Designing a minibinder against bone morphogenetic protein 1

The target is bone morphogenetic protein 1 from Oopsacas minuta.

Target sequence: MMIVGISVTTAATLTVEREVSRSHEQESVQKRETQGSGSNSSTNGLQGPIVYGYLIIYIKYAVGLSDTDGPGNLPDPYVVLNAYDRWGNLYIGQTSYVQGTVNPAWYEVFNFGTNYWSEVRIQVFDEDFFYWDDVMTPVGYLSLTPGYHYNYIFLTNGYGYVVFNYYLI

Starting binder sequence: DIVRMKLTEEQADAAFIIFILIALFPRMNEDERREAVRIIKRLLKKLPEKDRTYFRRELRKLGVDI

A model of the two together, with the target as the first chain:
């Protein structure tokens, strides 16, 4: 991780602030151009390269989720983050649910800390007070790389995606 | 242990930056640390008191008392 001189801190901070602000304002455009390492992968198992570092994940929102309960019964979506280390230990982050929407906004930041990370699995569930929670999406597999990342994952064939940022140093 | 913060968008954007600056802090020289502290102070003003308290505690572990 390279830090170069006094202007590096200022430049890095301004870059992060601009990236965060730009993500909010320009996300539809950047989604198509900055699709990250976690694209719609359907690979099985814990098969990524191991990356040592401090992992922070920022779950922002989803767009166009499938209505699993049929017309007129909008879902209550929440995200589960399953982060695996090199030894197979599981670290779970979970957002709150958002009531009655296929376009939920969460804005939840998860600090997973320092570890030898193998992958993160992202999946959206529908909160159901009377029945078992339904899985809304297949598992999205995120292959981690160092640095700052603006990403999104198509969770089904054209039925939506989750927008998130992560930082790994 | 996983630390989770549910915030408004503006607050979450700020918190994400603070987490990054804290992670980078051990790799910074004195001038960079001073600038990082200045930025963190500005961003903390956007956060609820609970989260400000959390970050101040983390900064104290790094030798920063604000």
């Amino acid at each position: 991780m390279m830090i170069v001189g006094i202007s590096v801190t200022t430049a890095a901070t301004l870059t992060v602030e601009r990236e965060v602000s730009r993500s909010h304002e320009q996300e539809s455009v950047q989604k198509r151009e900055t699709q990250g390492s976690g694209s719609n992968s359907s690979t099985n198992g814990l098969q990524g390269p191991i990356v040592y570092g401090y992992l922070i994940i920022y779950i922002k929102y989803a767009v166009g989720l499938s209505d699993t309960d049929g017309p007129g019964n909008l879902p209550d979506p929440y995200v589960v983050l399953n982060a695996y280390d090199r030894w197979g230990n599981l670290y779970i982050g979970q957002t709150s649910y958002v009531q009655g929407t296929v376009n939920p906004a969460w804005y939840e930041v998860f600090n997973f800390g320092t570890n030898y990370w193998s992958e993160v699995r992202i999946q959206v569930f529908d909160e159901d007070f009377f029945y078992w929670d339904d899985v809304m999406t297949p598992v999205g597999y995120l292959s981690l790389t160092p640095g700052y990342h603006y990403n999104y994952i198509f969770l089904t064939n054209g039925y939506g995606y989750v927008v998130f940022n992560y930082y790994l140093i | 242990d996983i630390v989770r913060m549910k915030l408004t968008e503006e607050q979450a954007d700020a918190a994400f930056i603070i987490f990054i600056l804290i992670a980078l802090f051990p790799r910074m020289n004195e001038d960079e640390r001073r600038e990082a502290v200045r930025i963190i102070k500005r961003l903390l003003k956007k956060l609820p008191e609970k989260d400000r308290t959390y970050f101040r505690r983390e900064l104290r572990k790094l030798g920063v008392d604000i």

All structures here, and all verdicts on whether binding strengthens, weakens or holds, are computed rather than measured.

1. The starting design, as the current lead, receives Phe19 to Tyr and Ala36 to Val. Binder Phe19 rests against target Ile56, Val109 and Asn111, while Ala36 has no lasting partner. For this variant, predicted affinity falls, and the lead is unchanged. Tyr19 keeps the same neighbours and Val36 grazes target Thr15. Burying a hydroxyl may be costly, but the two replacements cannot be told apart.

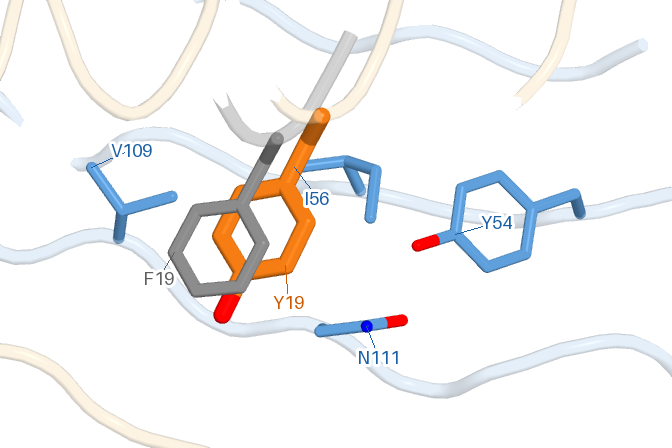
Phe19 to Tyr, with the old side chain gray, the new one orange, and target Tyr54, Ile56, Val109 and Asn111 blue. In every panel, a dashed line is a polar contact in that particular model; the text goes by what most predictions agree on, which may be fewer bonds.

2. This variant combines Arg4 to Gln, Ala12 to Leu and Ile20 to Val. On the binder's strand, Arg4 forms a salt bridge with target Glu108, hydrogen-bonds to the Gln94 backbone and leans on Phe110. In its first helix, Ala12 meets target Tyr58 and Tyr107, and Ile20 meets target Tyr148 and Tyr167. The set is predicted to make a much looser binder and is dropped. The binder sits differently, with Gln4 and Leu12 disengaged and Val20 against target Val109. Lost charge pairing and crowding at position 12 are plausible causes.

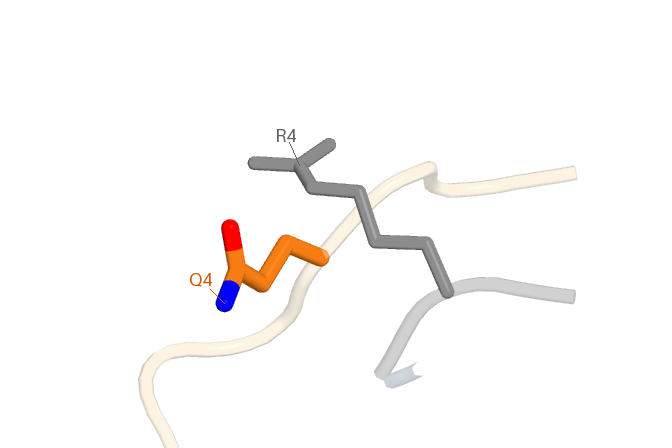
Arg4 to Gln, with the old binder overlaid on the new pose and no target residue near enough to draw.

3. Next come Phe19 to Leu and Arg27 to Ile. Binder Phe19 covers target Ile56, Val109 and Asn111, and Arg27 lies along target Ile169. The variant shows far poorer predicted binding and is set aside. Leu19 misses target Val109, Ile27 meets target Ile3 instead of Ile169, and the binder's Tyr54 hydrogen-bonds to target Asn111. Thinner coverage of the target's strands may be responsible.

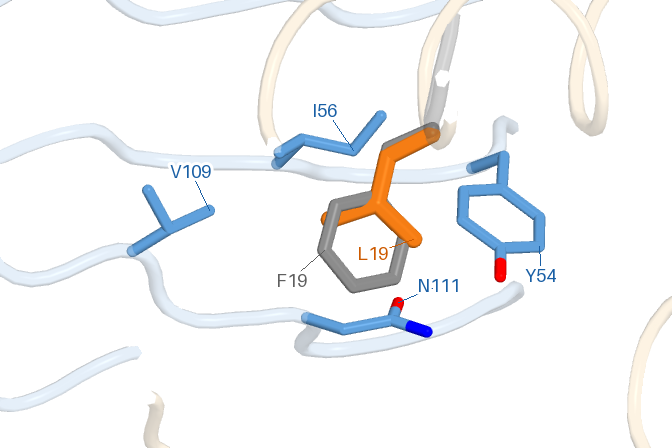
Phe19 to Leu beside target Tyr54, Ile56, Val109 and Asn111.

4. Asp1 to Pro is paired with Phe16 to Tyr. Binder Asp1 only brushes target Asn111, whereas Phe16 nestles among target Ile56, Tyr58, Tyr148, Asn165, Tyr166 and Tyr167. With this pair, computed binding comes out weaker than for the current lead, which stays. Tyr16 occupies much the same site and hydrogen-bonds to the target's Tyr166 backbone. That bond may not repay the cost of stripping water from the hydroxyl, though Pro1 could also contribute.

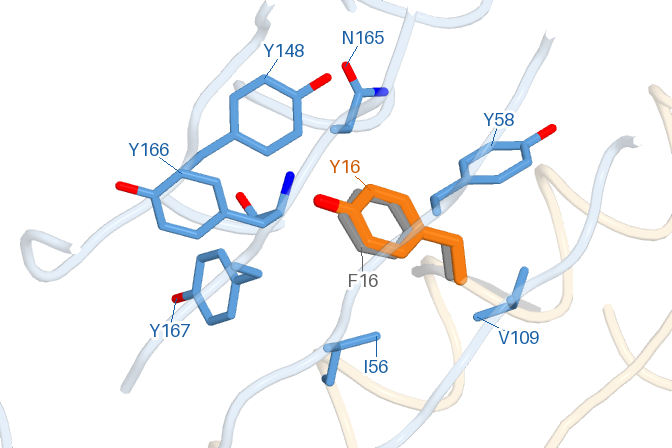
Phe16 to Tyr among target Ile56, Tyr58, Val109, Tyr148, Asn165, Tyr166 and Tyr167.

5. The replacements are Ile2 to Ala, Val3 to Thr and Glu9 to Gln. Binder Ile2 contacts target Tyr91, Ile92, Phe110 and Phe112, Val3 pairs its backbone with target Asn111, and Glu9 hydrogen-bonds to target Tyr107. Introducing them sharply lowers predicted affinity, so none is kept. Thr3 preserves its pairing, but the binder shifts: Ala2 reaches only the phenylalanines, and both position 9 and the Leu7 backbone lose their bonds to target Tyr107. Both ends of the strand probably loosen.

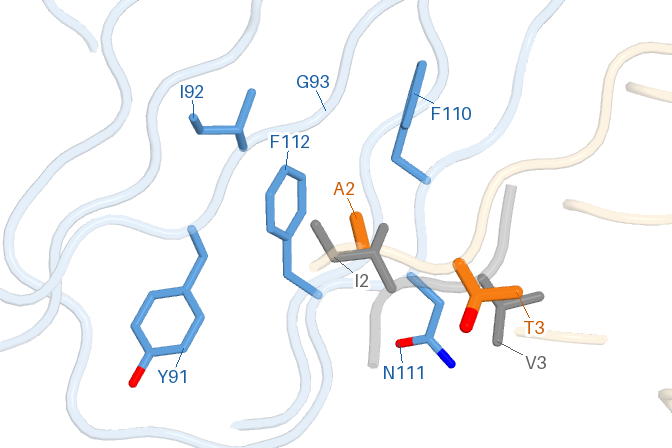
Ile2 to Ala and Val3 to Thr near target Tyr91, Ile92, Phe110, Asn111 and Phe112.

6. Lys6 to Arg comes with Ile17 to Tyr. Binder Lys6 hydrogen-bonds to target Ser96 and pairs its charge with Glu108, while Ile17 touches target Val16. Modelled affinity falls steeply, and the current lead stands. Arg6 keeps the hydrogen bond but loses the salt bridge, and Tyr17 still meets target Val16. Either the missing bridge or tyrosine's bulk could be to blame; conserving a charge does not guarantee conserving its geometry.

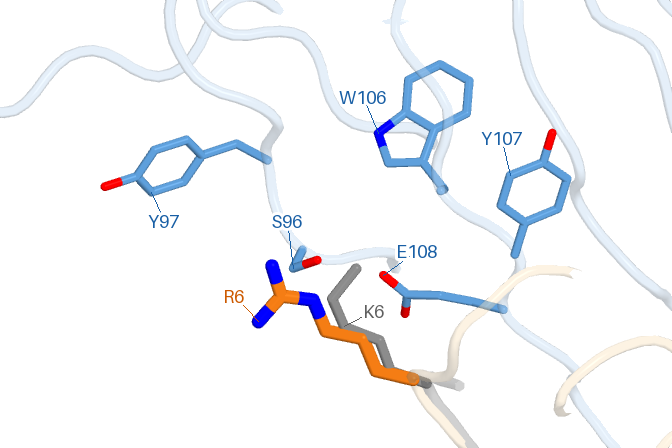
Lys6 to Arg beside target Ser96, Trp106, Tyr107 and Glu108.

7. This variant carries Arg4 to Glu and Glu35 to Phe. Binder Arg4 bridges to target Glu108, and Glu35, in the second helix, touches target Thr9. The pair is expected to make a far looser binder and is discarded. Phe35 only skims target Thr13. Glu4 puts a negative charge beside target Glu108, and the Leu7 backbone bond to target Tyr107 disappears, suggesting that repulsion disturbs the strand.

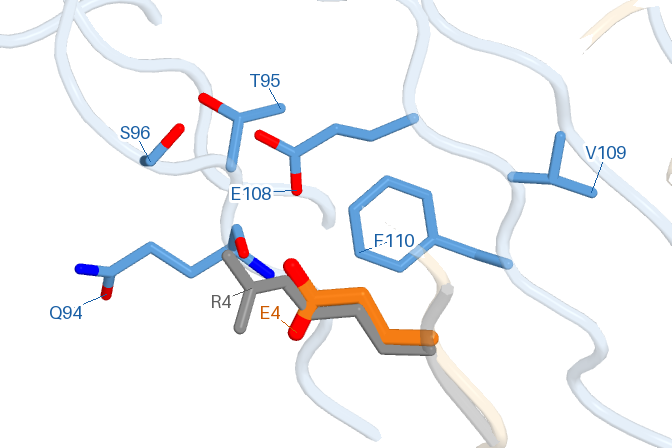
Arg4 to Glu near target Gln94, Glu108 and Phe110.

8. Arg4 to Asn, Phe16 to Ala and Arg27 to Lys are tried together. These binder residues engage, respectively, target Glu108, the pocket around target Ile56 and Tyr167, and target Ile169. The variant shows poorer predicted binding and is not kept. Asn4 offers Glu108 a hydrogen bond in place of the salt bridge, while Ala16 and Lys27 make only glancing contact. The lost charge and emptied pocket probably both matter.

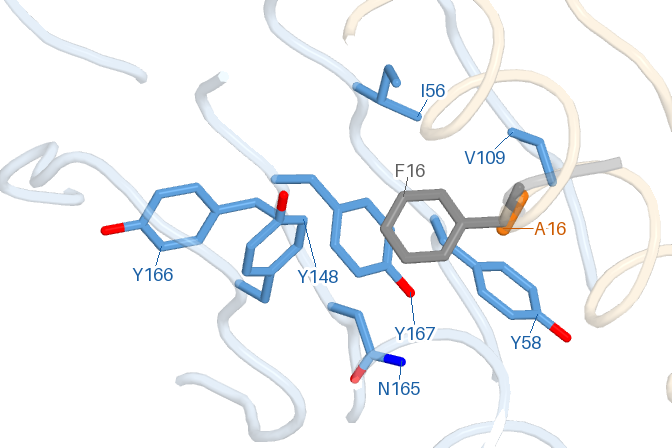
Phe16 to Ala among target Ile56, Tyr58, Val109, Tyr148 and Tyr167.

9. Leu43 to Trp and Tyr54 to Arg alter the binder's second and third helices. Leu43 has no consistent target contact, and binder Tyr54 just grazes target Asn111. Computed binding comes out much weaker than for the current lead, which remains. The variant cannot be placed reliably on the target, so contacts offer no explanation. Disruption of the binder's own fold is one possibility.

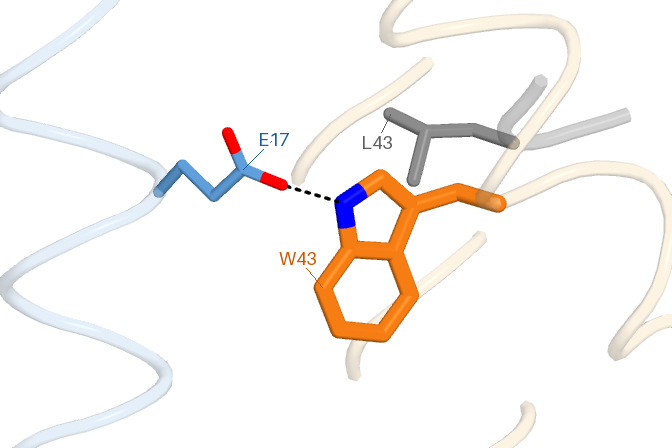
Leu43 to Trp beside target Glu17.

10. Next are Leu7 to Val and Tyr54 to Phe. Binder Leu7 pairs its backbone with target Tyr107, and binder Tyr54 lightly touches target Asn111. Introducing the pair greatly lowers predicted affinity, and both are dropped. Val7 loses the backbone bond and Phe54 has no stable target partner. Valine, which branches close to the backbone, may distort this loop, although the lost tyrosine hydroxyl could matter too.

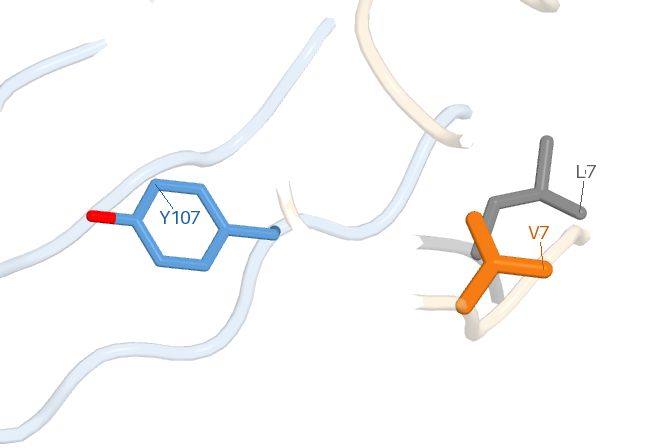
Leu7 to Val beside target Tyr107.

11. This variant has Ile2 to Thr, Lys6 to Met and Ala12 to Pro. Binder Ile2 fills the hydrophobic patch around target Phe110, Lys6 engages target Ser96 and Glu108, and Ala12 sits against target Tyr58 and Tyr107. Predicted affinity falls far below that of the current lead, which stays. No dependable arrangement of the complex emerges. Added polarity, lost charge and proline's tendency to break helices could each contribute.

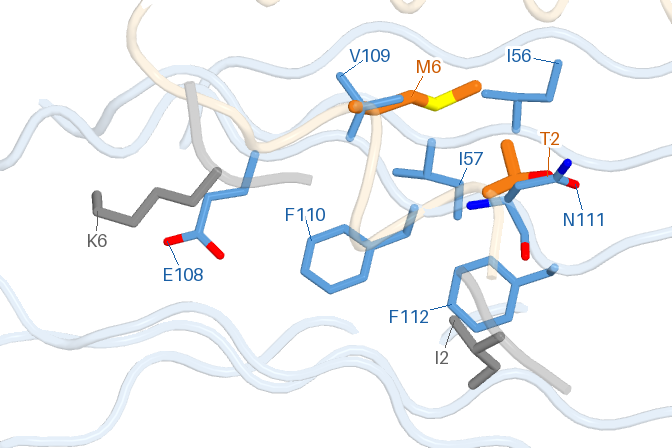
Ile2 to Thr and Lys6 to Met, overlaid on the earlier pose, with target Ile56, Glu108, Phe110 and Phe112.

12. The replacements are Leu24 to Ala, Arg42 to Lys and Leu43 to Asn. Binder Leu24 touches target Ile169, and the other two lack regular target partners. The set is predicted to make a tighter binder, which becomes the current lead. Lys42 forms a salt bridge and Asn43 a hydrogen bond with target Glu17. Ala24 and Leu21 now meet target Thr13, Ile20 gains target Val16, and Ile17 gains target Val20. A smaller side chain and new polar partners may together let the target's helix settle closer.

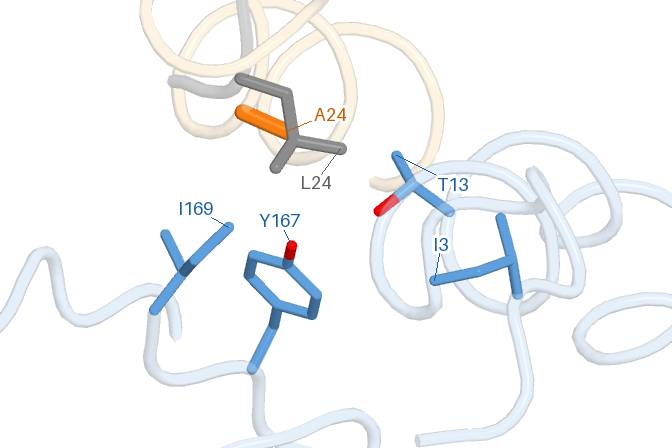
Leu24 to Ala with target Ile3, Thr13, Tyr167 and Ile169.

13. Arg4 to Phe is combined with Ile17 to Ala. Binder Arg4 bonds to target Gln94 and Glu108, and Ile17 now lies against target Val16, Glu17 and Val20. The variant shows much poorer modelled binding and is discarded. Phe4 touches target Glu108 and Phe110 without polar bonds, Ala17 disengages, and binder Lys6, Leu7 and Glu9 lose hydrogen bonds involving backbone atoms. Both the strand and the helix contacts seem to suffer.

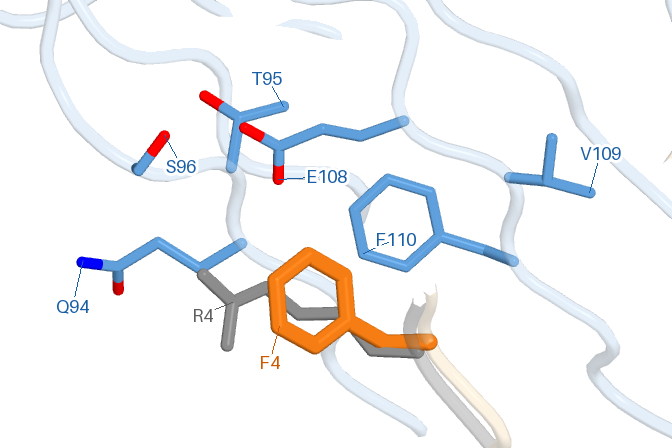
Arg4 to Phe near target Gln94, Glu108 and Phe110.

14. Leu7 to Tyr accompanies Phe16 to Arg. Binder Leu7 bonds to the backbone of target Tyr107, and Phe16 occupies the pocket lined by target Ile56, Tyr58, Val109 and Tyr167. Predicted binding comes out far weaker than for the current lead, which is retained. The variant's position on the target is too uncertain to read contacts from. A charge in this largely hydrophobic pocket is a likely problem, though Tyr7 may share the blame.

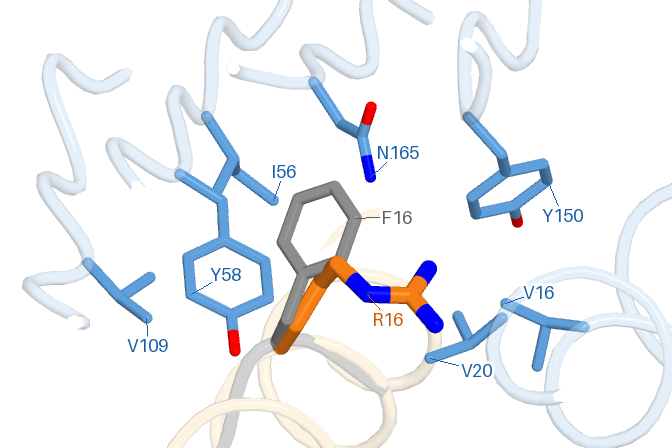
Phe16 to Arg, overlaid on the earlier pose, with target Val16, Val20, Ile56, Tyr58 and Val109.

15. Thr8 to Asn and Asp65 to Thr both lie in binder loops. Thr8 brushes target Tyr107, and Asp65 has no persistent target contact. Introducing them raises predicted affinity, and this variant becomes the current lead. Asn8 and Thr65 engage the target no more than their predecessors, so the contacts do not explain the gain.

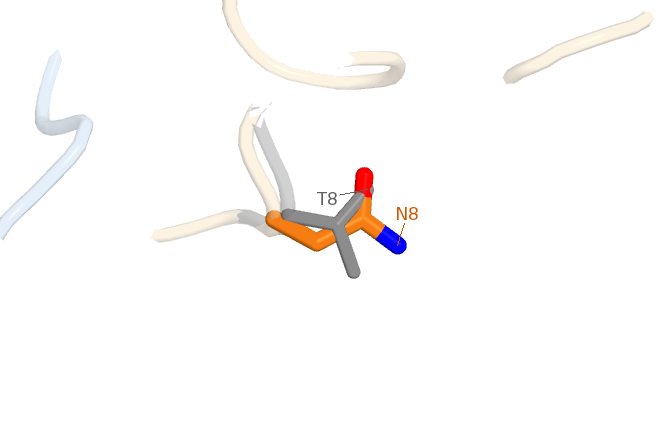
Thr8 to Asn, with no target residue near enough to draw.

16. This variant pairs Asp31 to Gly with Lys42 to Arg. Binder Asp31 has no regular target partner, while Lys42 bridges to target Glu17. Computed affinity stays about level, and the current lead is kept. Gly31 is likewise unengaged and Arg42 makes the same salt bridge, suggesting that either positive side chain serves here.

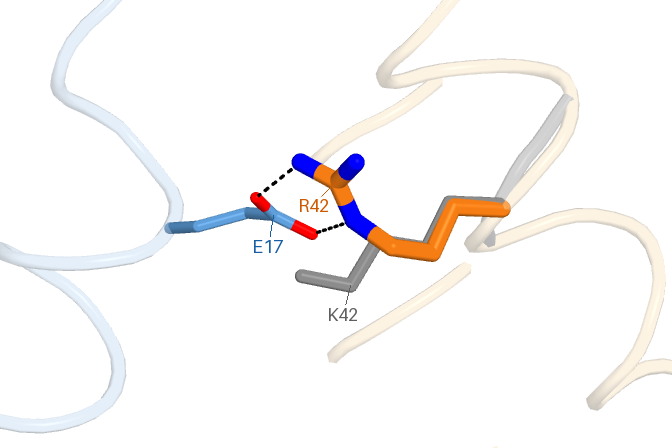
Lys42 to Arg beside target Glu17.

17. Asp51 to Asn changes the binder's third helix, and Ile66 to Val its C-terminus. Neither old residue makes lasting contact with the target. The pair is predicted to make a tighter binder and is carried into the current lead. The new residues also form no stable target contacts, leaving the improvement unexplained. An effect on overall charge or folding is conceivable.

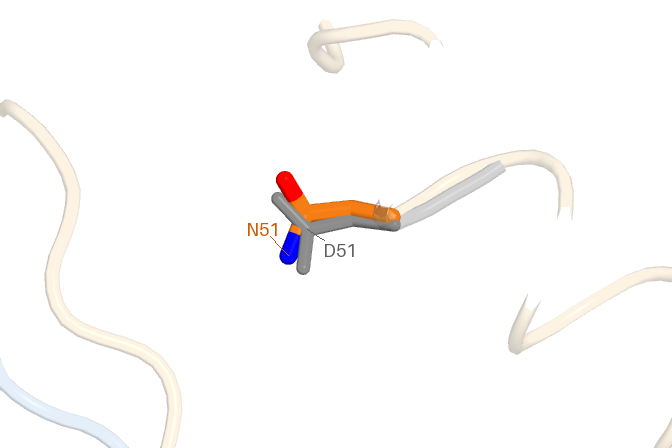
Asp51 to Asn, with no target residue near enough to draw.

18. Leu7 to Gly comes with Asn43 to Leu. Binder Leu7 pairs its backbone with target Tyr107, and Asn43 hydrogen-bonds to target Glu17. The variant shows essentially unchanged predicted binding, so the current lead stays. Gly7 keeps the backbone bond, while the bond to Glu17 and some packing against target Val20, His24 and Ser96 vanish. This suggests that position 7 works mainly through its backbone and that the Asn43 bond is dispensable.

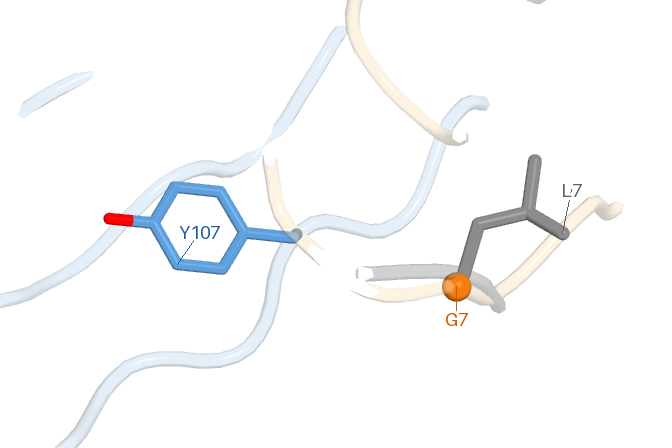
Leu7 to Gly beside target Tyr107.

The best design overall is variant 17, predicted to bind far better than the start. It carries Thr8 to Asn, Leu24 to Ala, Arg42 to Lys, Leu43 to Asn, Asp51 to Asn, Asp65 to Thr and Ile66 to Val.

Final binder sequence: DIVRMKLNEEQADAAFIIFILIAAFPRMNEDERREAVRIIKKNLKKLPEKNRTYFRRELRKLGVTV

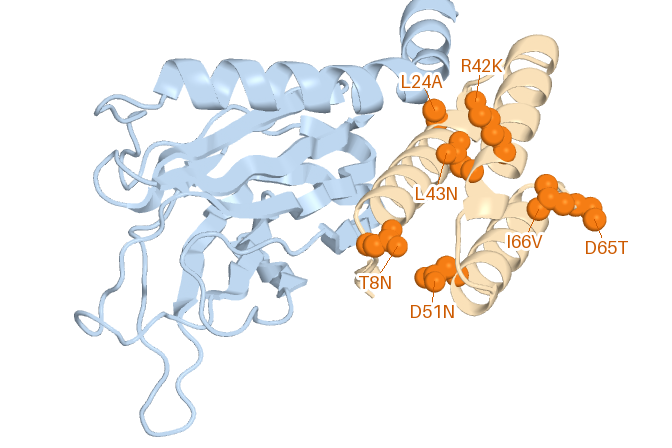
The whole final complex, with the target pale blue, the binder pale orange and side chains that differ from the start as orange spheres.

Because replacements always come in groups, preferences at single positions are inferences. The predictions favor a binder whose backbone at positions 3, 5 and 7 pairs with target Asn111, Val109 and Tyr107. Along that strand, they favor hydrophobic Ile2 against the target's aromatic patch, and positive Arg4 and Lys6 beside target Glu108. In the binder's first helix, they favor small Ala12, plain aromatic rings at Phe16 and Phe19 over target Ile56 and Val109, and aliphatic Ile17 and Ile20. The target's helix appears suited by a small residue at binder position 24, near target Thr13, and by lysine or arginine at 42, facing target Glu17.

The predictions disfavor variants that remove or reverse the charge at binder position 4, shrink Ile2, put leucine or proline at 12, or make 16 or 19 smaller or more polar. They also disfavor those that break the backbone bond at 7 or replace the binder's Tyr54.